# Substitutions in a minibinder against pyridoxamine 5'-phosphate oxidase

The target is pyridoxamine 5'-phosphate oxidase from Streptomyces.

Target sequence: MYANDGFRELDRQECLQLLAKVPVGRIVHTRQALPAVLPVNFALDGDGTVLLRTSAASELVRAIHGSVVAFEADQVDPDTQSGWSVVVTGAATVVTDAAEHERLVRTGPRSWAPAPHEVFVRIAPELVTGRELVGGRSLYGLTP

Starting binder sequence: SITVDEALDQAFEKYLADNPELSEEERKDLREYLDSEFGGFDEKEQEFFIENSEQVVALYAATFFTLGYQ

Modelled complex:
Amino acid sequence: MYANDGFRELDRQECLQLLAKVPVGRIVHTRQALPAVLPVNFALDGDGTVLLRTSAASELVRAIHGSVVAFEADQVDPDTQSGWSVVVTGAATVVTDAAEHERLVRTGPRSWAPAPHEVFVRIAPELVTGRELVGGRSLYGLTP
Amino acid sequence: SITVDEALDQAFEKYLADNPELSEEERKDLREYLDSEFGGFDEKEQEFFIENSEQVVALYAATFFTLGYQ
């Protein structure tokens, strides 16, 4: 590995394994030329599809349905200065089929904070990229 | 028929044109991040990136600046 000091680039399988370890990430999209970032509960489907559970806020649904978006998750241990980040990029689609919605209510990601009228969104894993800060090394790009 | 490197160059230049307020240091740090993230694509990932490079660069830049990767 020859990259920035202290970072190891992760392959797709490593990224997917790390994503399975956390229940929350952030959906990233652009709105009117400005970035928008929203925390969301998620899980992985068997093919690496990111499945989000979020409120039926119409702004999020309108902003991302049919668009290419990014989803990011990370984990940092400040005691060892180690951690990882993963970005999944692909088309986002809102689950509209009633039978599929009912199945996901039972078997999909759970909400950690109750919200009315939740929806499910799928992000196809077209690009999966990530990096790991290996113990005691500086975070990428944070050393002046 | 363009390469990932060519698509990245073009999309990055467009991103900079759309974001002229970025400092020289921010431009350098962002480009290093993008180079690191996009260097290992398989053939399908390369196709997706080339077809969507402007949106992908904008999304990764948003991740970089908003989530504290700088």
């Amino acid at each position: 590995m020859y990259a920035n000091d202290g970072f190891r680039e992760l392959d797709r399988q490593e990224c997917l394994q790390l994503l399975a370890k956390v229940p929350v990430g952030r959906i990233v999209h652009t709105r009117q030329a400005l970035p928008a970032v929203l925390p969301v509960n998620f899980a992985l489907d068997g093919d690496g599809t990111v499945l989000l559970r979020t409120s039926a806020a119409s702004e999020l649904v309108r902003a991302i349905h049919g668009s290419v978006v990014a989803f990011e998750a990370d984990q940092v241990d400040p005691d060892t200065q180690s951690g990882w980040s993963v970005v999944v990029t692909g088309a986002a689609t809102v689950v509209t089929d009633a039978a599929e919605h009912e199945r996901l209510v039972r078997t999909g990601p759970r909400s950690w904070a109750p919200a009315p009228h939740e929806v499910f969104v799928r992000i196809a894993p077209e690009l999966v990229t990530g990096r790991e800060l290996v113990g005691g090394r500086s975070l990428y790009g944070l050393t002046p | 028929s363009i390469t990932v490197d060519e698509a990245l160059d073009q999309a990055f230049e467009k991103y900079l044109a759309d974001n002229p307020e970025l400092s020289e240091e921010e431009r350098k740090d962002l480009r290093e991040y993008l180079d690191s993230e996009f260097g290992g694509f398989d053939e399908k990932e390369q196709e997706f990136f080339i077809e969507n490079s402007e949106q992908v660069v904008a999304l990764y830049a948003a991740t970089f600046f908003t989530l504290g990767y700088q």

All structures, and all judgments of whether binding rises, falls or holds, are computed rather than measured.

(1) Bearing the L59Q substitution, the binder is predicted to bind the target far less strongly than the starting design. L59, in binder helix 3, lies against target V28, H29, V68, V69 and A70. With glutamine, the binder cannot be placed reliably, perhaps because a polar amide suits this largely nonpolar patch poorly. L59 is retained.

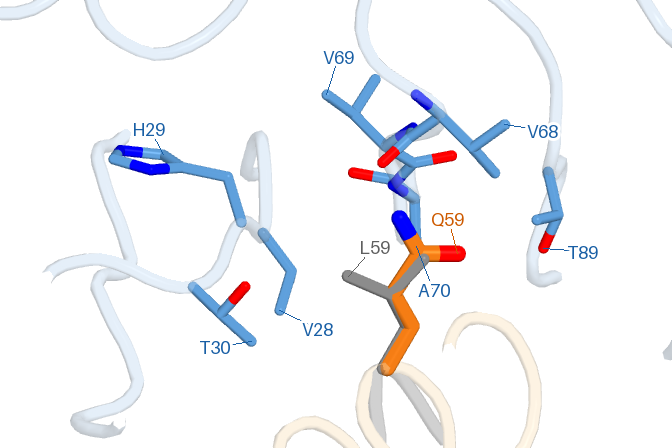
L59Q overlaid on the earlier pose near target V28, V68 and A70, with the old side chain gray, the new one orange and target residues blue. Throughout, dashed lines are the polar contacts of just the one model drawn; only those that persist from model to model count as bonds in the text.

(2) The E32D/L67R variant underperforms the starting design in predicted binding. Binder position 32 makes no lasting contact in either form. In helix 3, L67 rests on target R26 and E72; arginine forms a salt bridge with E72 and a hydrogen bond to target S85 but leaves R26. Binder Y69 also loses E72, and binder Q55 its hydrogen bond to target T30, so the new polar contacts may cost more than they return. Neither substitution is kept.

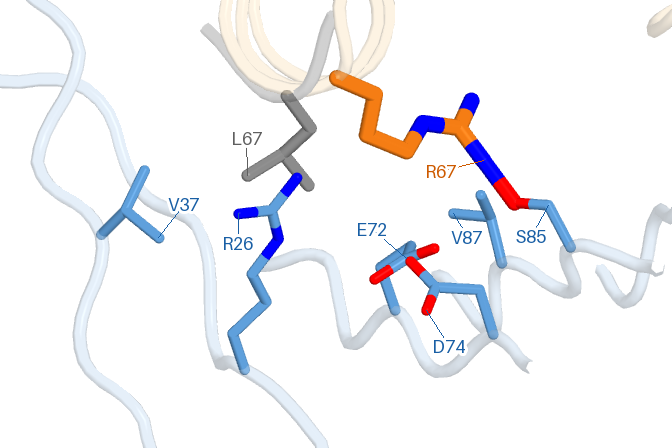
L67R with target R26, E72 and S85.

(3) Judged against the starting design, F41L with L67N confers greatly diminished predicted binding. Binder loop residue F41 covers target L127 and T129, while binder L67 meets target R26 and E72. Both substitutions reduce nonpolar surface, but the variant has no dependable bound arrangement and their effects cannot be separated. Both are discarded.

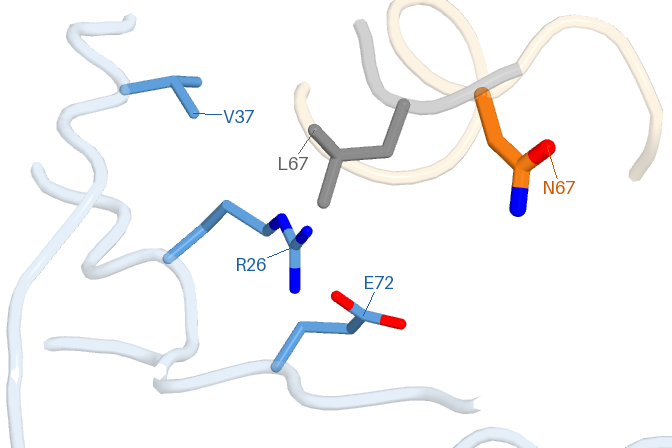
L67N with target R26, V37 and E72.

(4) Together, E45A and F64L are predicted to weaken binding relative to the starting design. E45, in binder helix 3, forms a salt bridge with target R12 and leans on target L127, whereas alanine only grazes target E126 and L127. Binder position 64 has no stable contact before or after. The lost charge pair is a plausible cause, though it is not tested alone. The starting design stands.

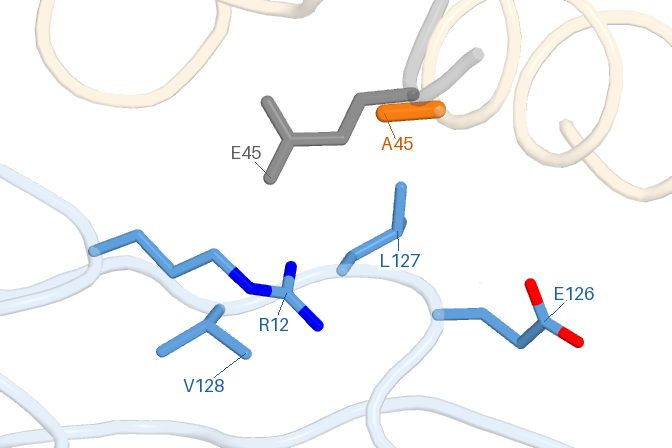
E45A with target R12, E126 and L127.

(5) With F48L, the binder is expected to bind far less strongly than the starting design. The ring of F48, in binder helix 3, spans target V68, E126 and L127. Leucine may be too small to cover this surface, although no trustworthy pose is available to show it. F48 stays.

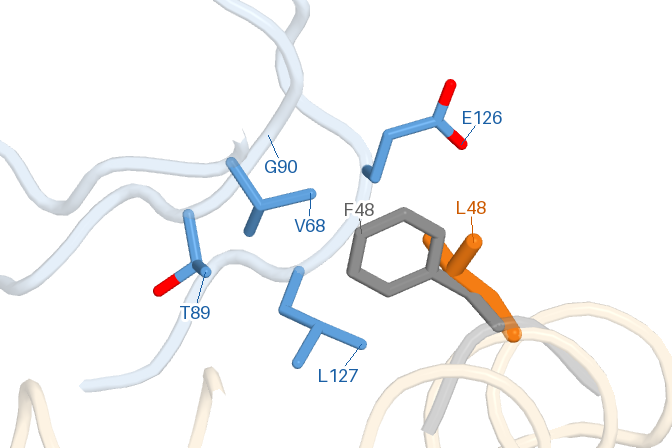
F48L overlaid on the earlier pose, with target V68, E126 and L127.

(6) The E37Q variant's predicted binding outperforms that of the starting design. At this position in binder helix 2, both residues touch target T129 and hydrogen-bond to it. Elsewhere, binder Y60 gains a hydrogen bond to target T89, while those from binder S36 to target E9 and binder Y69 to target S85 disappear. The contacts do not clearly explain the gain, but a neutral amide may be easier to shield from water than a carboxylate. E37Q is carried forward.

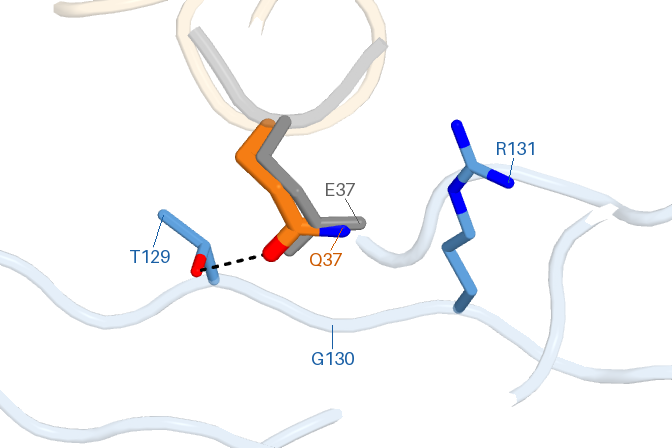
E37Q with target T129, G130 and R131.

(7) Compared with the best design so far, Q37Y confers diminished predicted binding. Tyrosine stretches across target T129, G130 and R131 but lacks the hydrogen bond that glutamine makes to T129. Broader contact apparently does not compensate for that bond, and Q37 remains.

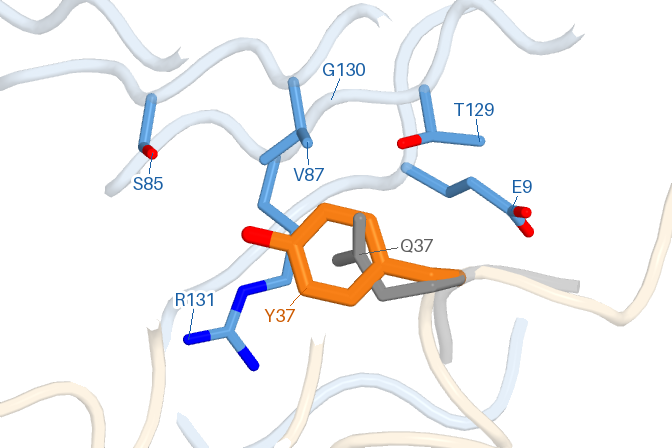
Q37Y with target T129, G130 and R131.

(8) V56P with L59A greatly weakens modelled binding relative to the best design so far. Binder V56 sits against target L127, and binder L59 against the target patch around V68 and A70. Proline could disrupt helix 3 and alanine could leave the patch uncovered, but the variant's placement is too uncertain to confirm either. Both are dropped.

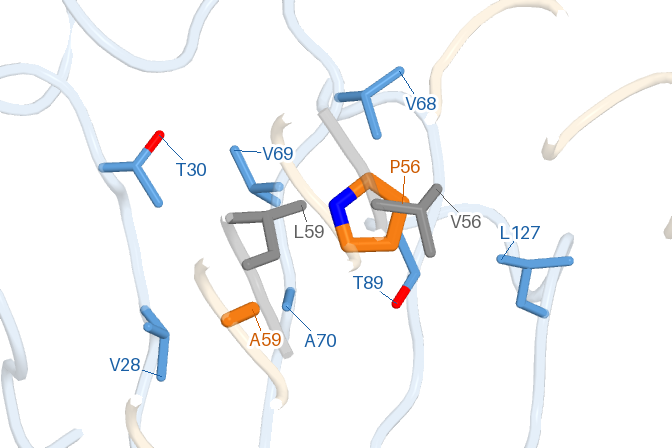
V56P and L59A with target V68, A70 and L127.

(9) Carrying L59S and T66V, the binder is predicted to bind less strongly than the best design so far. Serine only brushes target V28, T30 and A70, where leucine fits closely, while binder position 66 keeps its contact with target V37. Lost packing at position 59 is the likelier cause, and new contacts, including one between binder N52 and target V68, may soften the loss. Neither substitution is adopted.

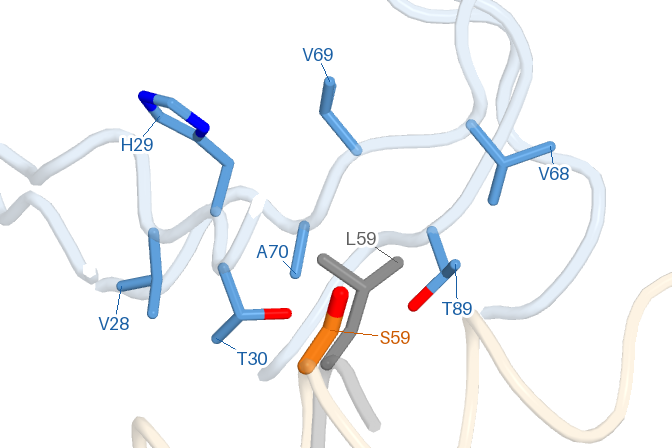
L59S with target V28, T30, V68 and A70.

(10) The Y33F variant roughly parallels the best design so far in predicted binding. Either ring, projecting from binder helix 2, lies against target R131, which suggests that the hydroxyl contributes little. Y33 is retained.

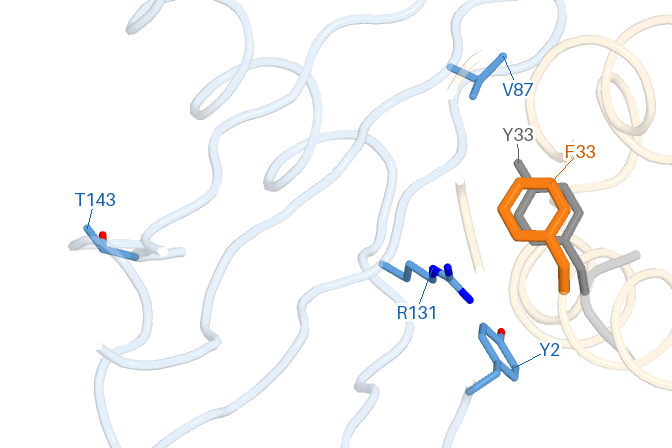
Y33F with target Y2, V87 and R131.

(11) Judged against the best design so far, V56I with G68Y confers improved predicted binding. Isoleucine preserves the contact with target L127. At the end of binder helix 3, glycine makes no persistent contact, whereas tyrosine rests on target E72 and S85 and hydrogen-bonds to both. Binder F48 also reaches target G90, while binder L59 loses target V28. The tyrosine is an attractive explanation, but isoleucine may contribute too. Both are carried forward with E37Q.

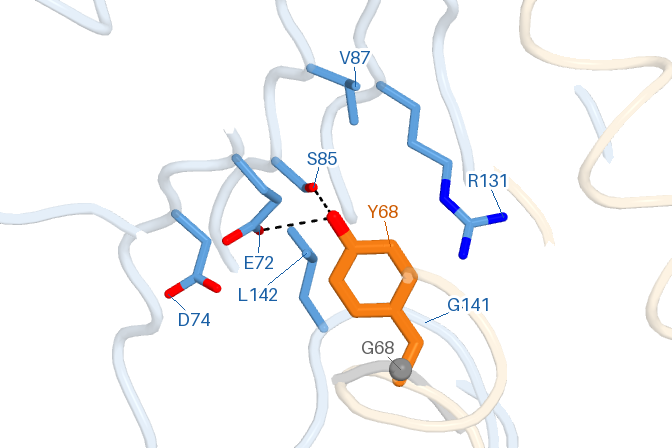
G68Y with target E72, D74 and S85.

(12) Q37E and Y68T together sharply weaken computed binding relative to the best design so far. Glutamate trades the hydrogen bond to target T129 for a salt bridge with target R131, and threonine gives up target E72 and S85 for a glancing contact with target Y2. The binder shifts, separating its Y33, F41 and I56 from target R131, T129 and L127, respectively. Either substitution could drive the shift, and neither is kept.

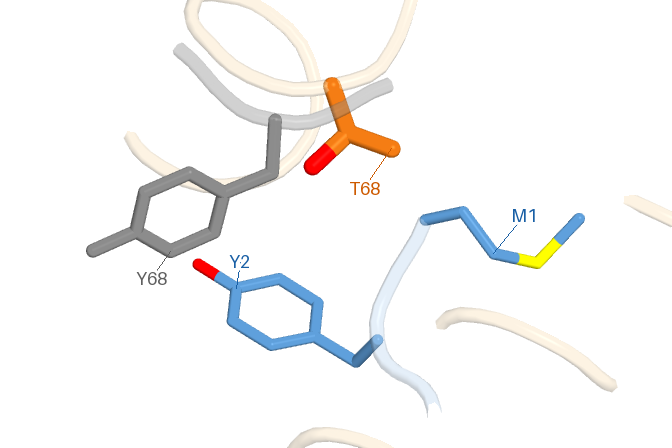
Y68T near target M1 and Y2, with the old binder overlaid on the new pose.

(13) Bearing Y60H and Y69H, the binder is expected to bind less strongly than the best design so far. Y60, in binder helix 3, lies on target V87 and hydrogen-bonds to target T89 and T129. The shorter histidine keeps V87 and T89 but loses T129, as does binder F41. Binder loop position 69 has no stable contact here with either residue, so position 60 is the more probable cause. Both tyrosines stay.

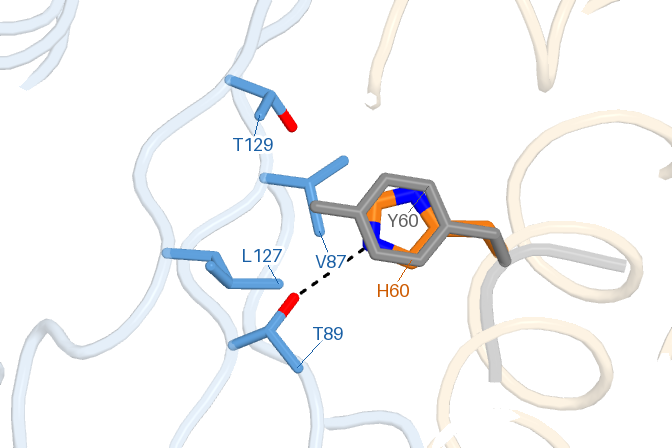
Y60H with target V87, T89 and T129.

(14) The F64W variant falls far short of the best design so far in predicted binding. F64, in binder helix 3, only skims target R131, and tryptophan makes no lasting contact. However, binder L67 loses target R26 and binder Y68 loses target E72, suggesting that the larger ring disturbs the neighboring helical turn. F64 is retained.

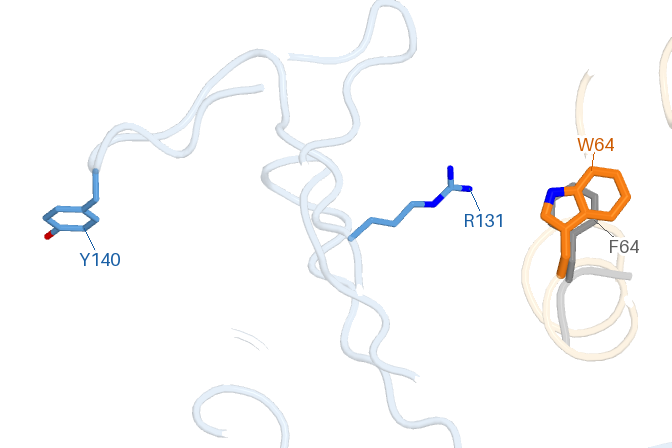
F64W with target R131 and Y140.

(15) Against the best design so far, Q37V confers greatly diminished predicted binding. Valine scarcely reaches target T129, and its side chain cannot hydrogen-bond. Binder F41 also loses T129, and binder T63 loses target E72. As with Q37Y, the missing hydrogen bond may matter, and valine's low helix propensity could add to the cost. Q37 stays.

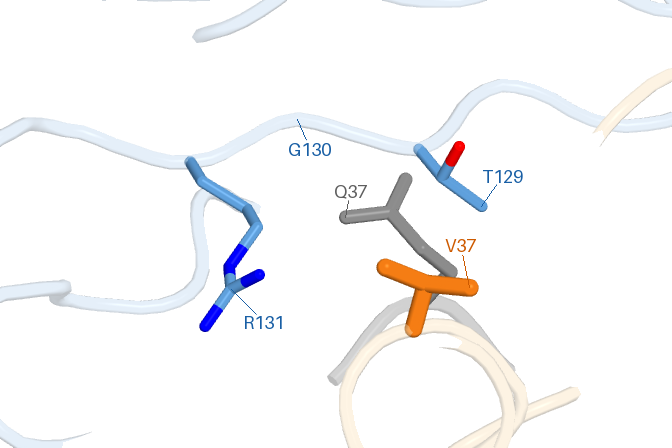
Q37V with target T129, G130 and R131.

(16) L59V is predicted to weaken binding severely relative to the best design so far. Leucine contacts target H29, V68, V69 and A70, whereas the shorter valine retains only A70. Nonpolar character alone thus seems insufficient without leucine's reach and shape. L59 is kept.

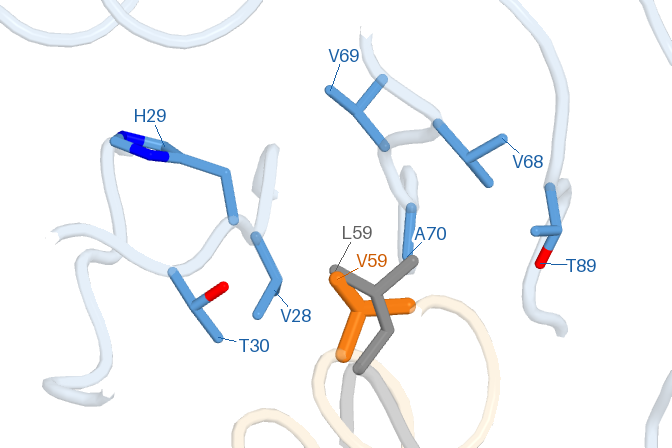
L59V with target H29, V68, V69 and A70.

The best design overall is design 11, which carries E37Q, V56I and G68Y. It has a confidently modelled interface and is predicted to bind far more strongly than the starting design.

Final binder sequence: SITVDEALDQAFEKYLADNPELSEEERKDLREYLDSQFGGFDEKEQEFFIENSEQIVALYAATFFTLYYQ

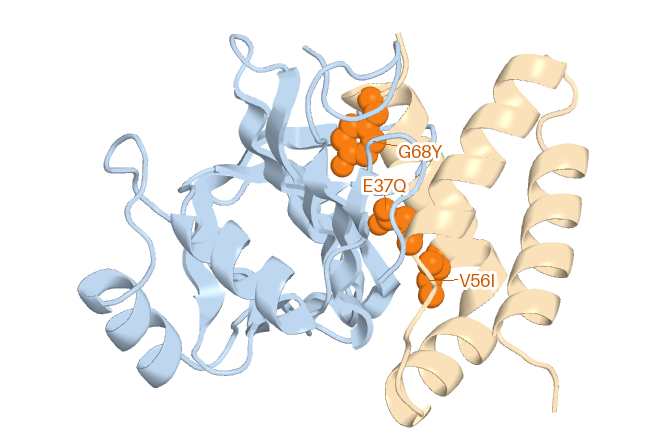
The final complex, with the target pale blue, the binder pale orange and the side chains from E37Q, V56I and G68Y as orange spheres.

The predictions favor a binder that covers the target's nonpolar strand residues with side chains of sufficient reach: leucine at 59 against target V68 to A70, and phenylalanine at 48 against target V68 and L127. Binder F41 and I56 add packing on L127, although these positions are varied only in paired substitutions. At binder position 33, either tyrosine or phenylalanine serves against target R131.

Around this packing, the predictions favor well-placed polar groups. The clearest preference is for glutamine at binder position 37, hydrogen-bonded to target T129. Paired substitutions also support binder Y60 against target T89 and T129, binder Y68 against target E72 and S85, and binder E45 opposite target R12, with leucine kept at binder position 67. They argue against shorter or polar residues at 59, leucine at 48, tryptophan at 64, and giving up the hydrogen bonds to target T129 for broader contact or a new salt bridge.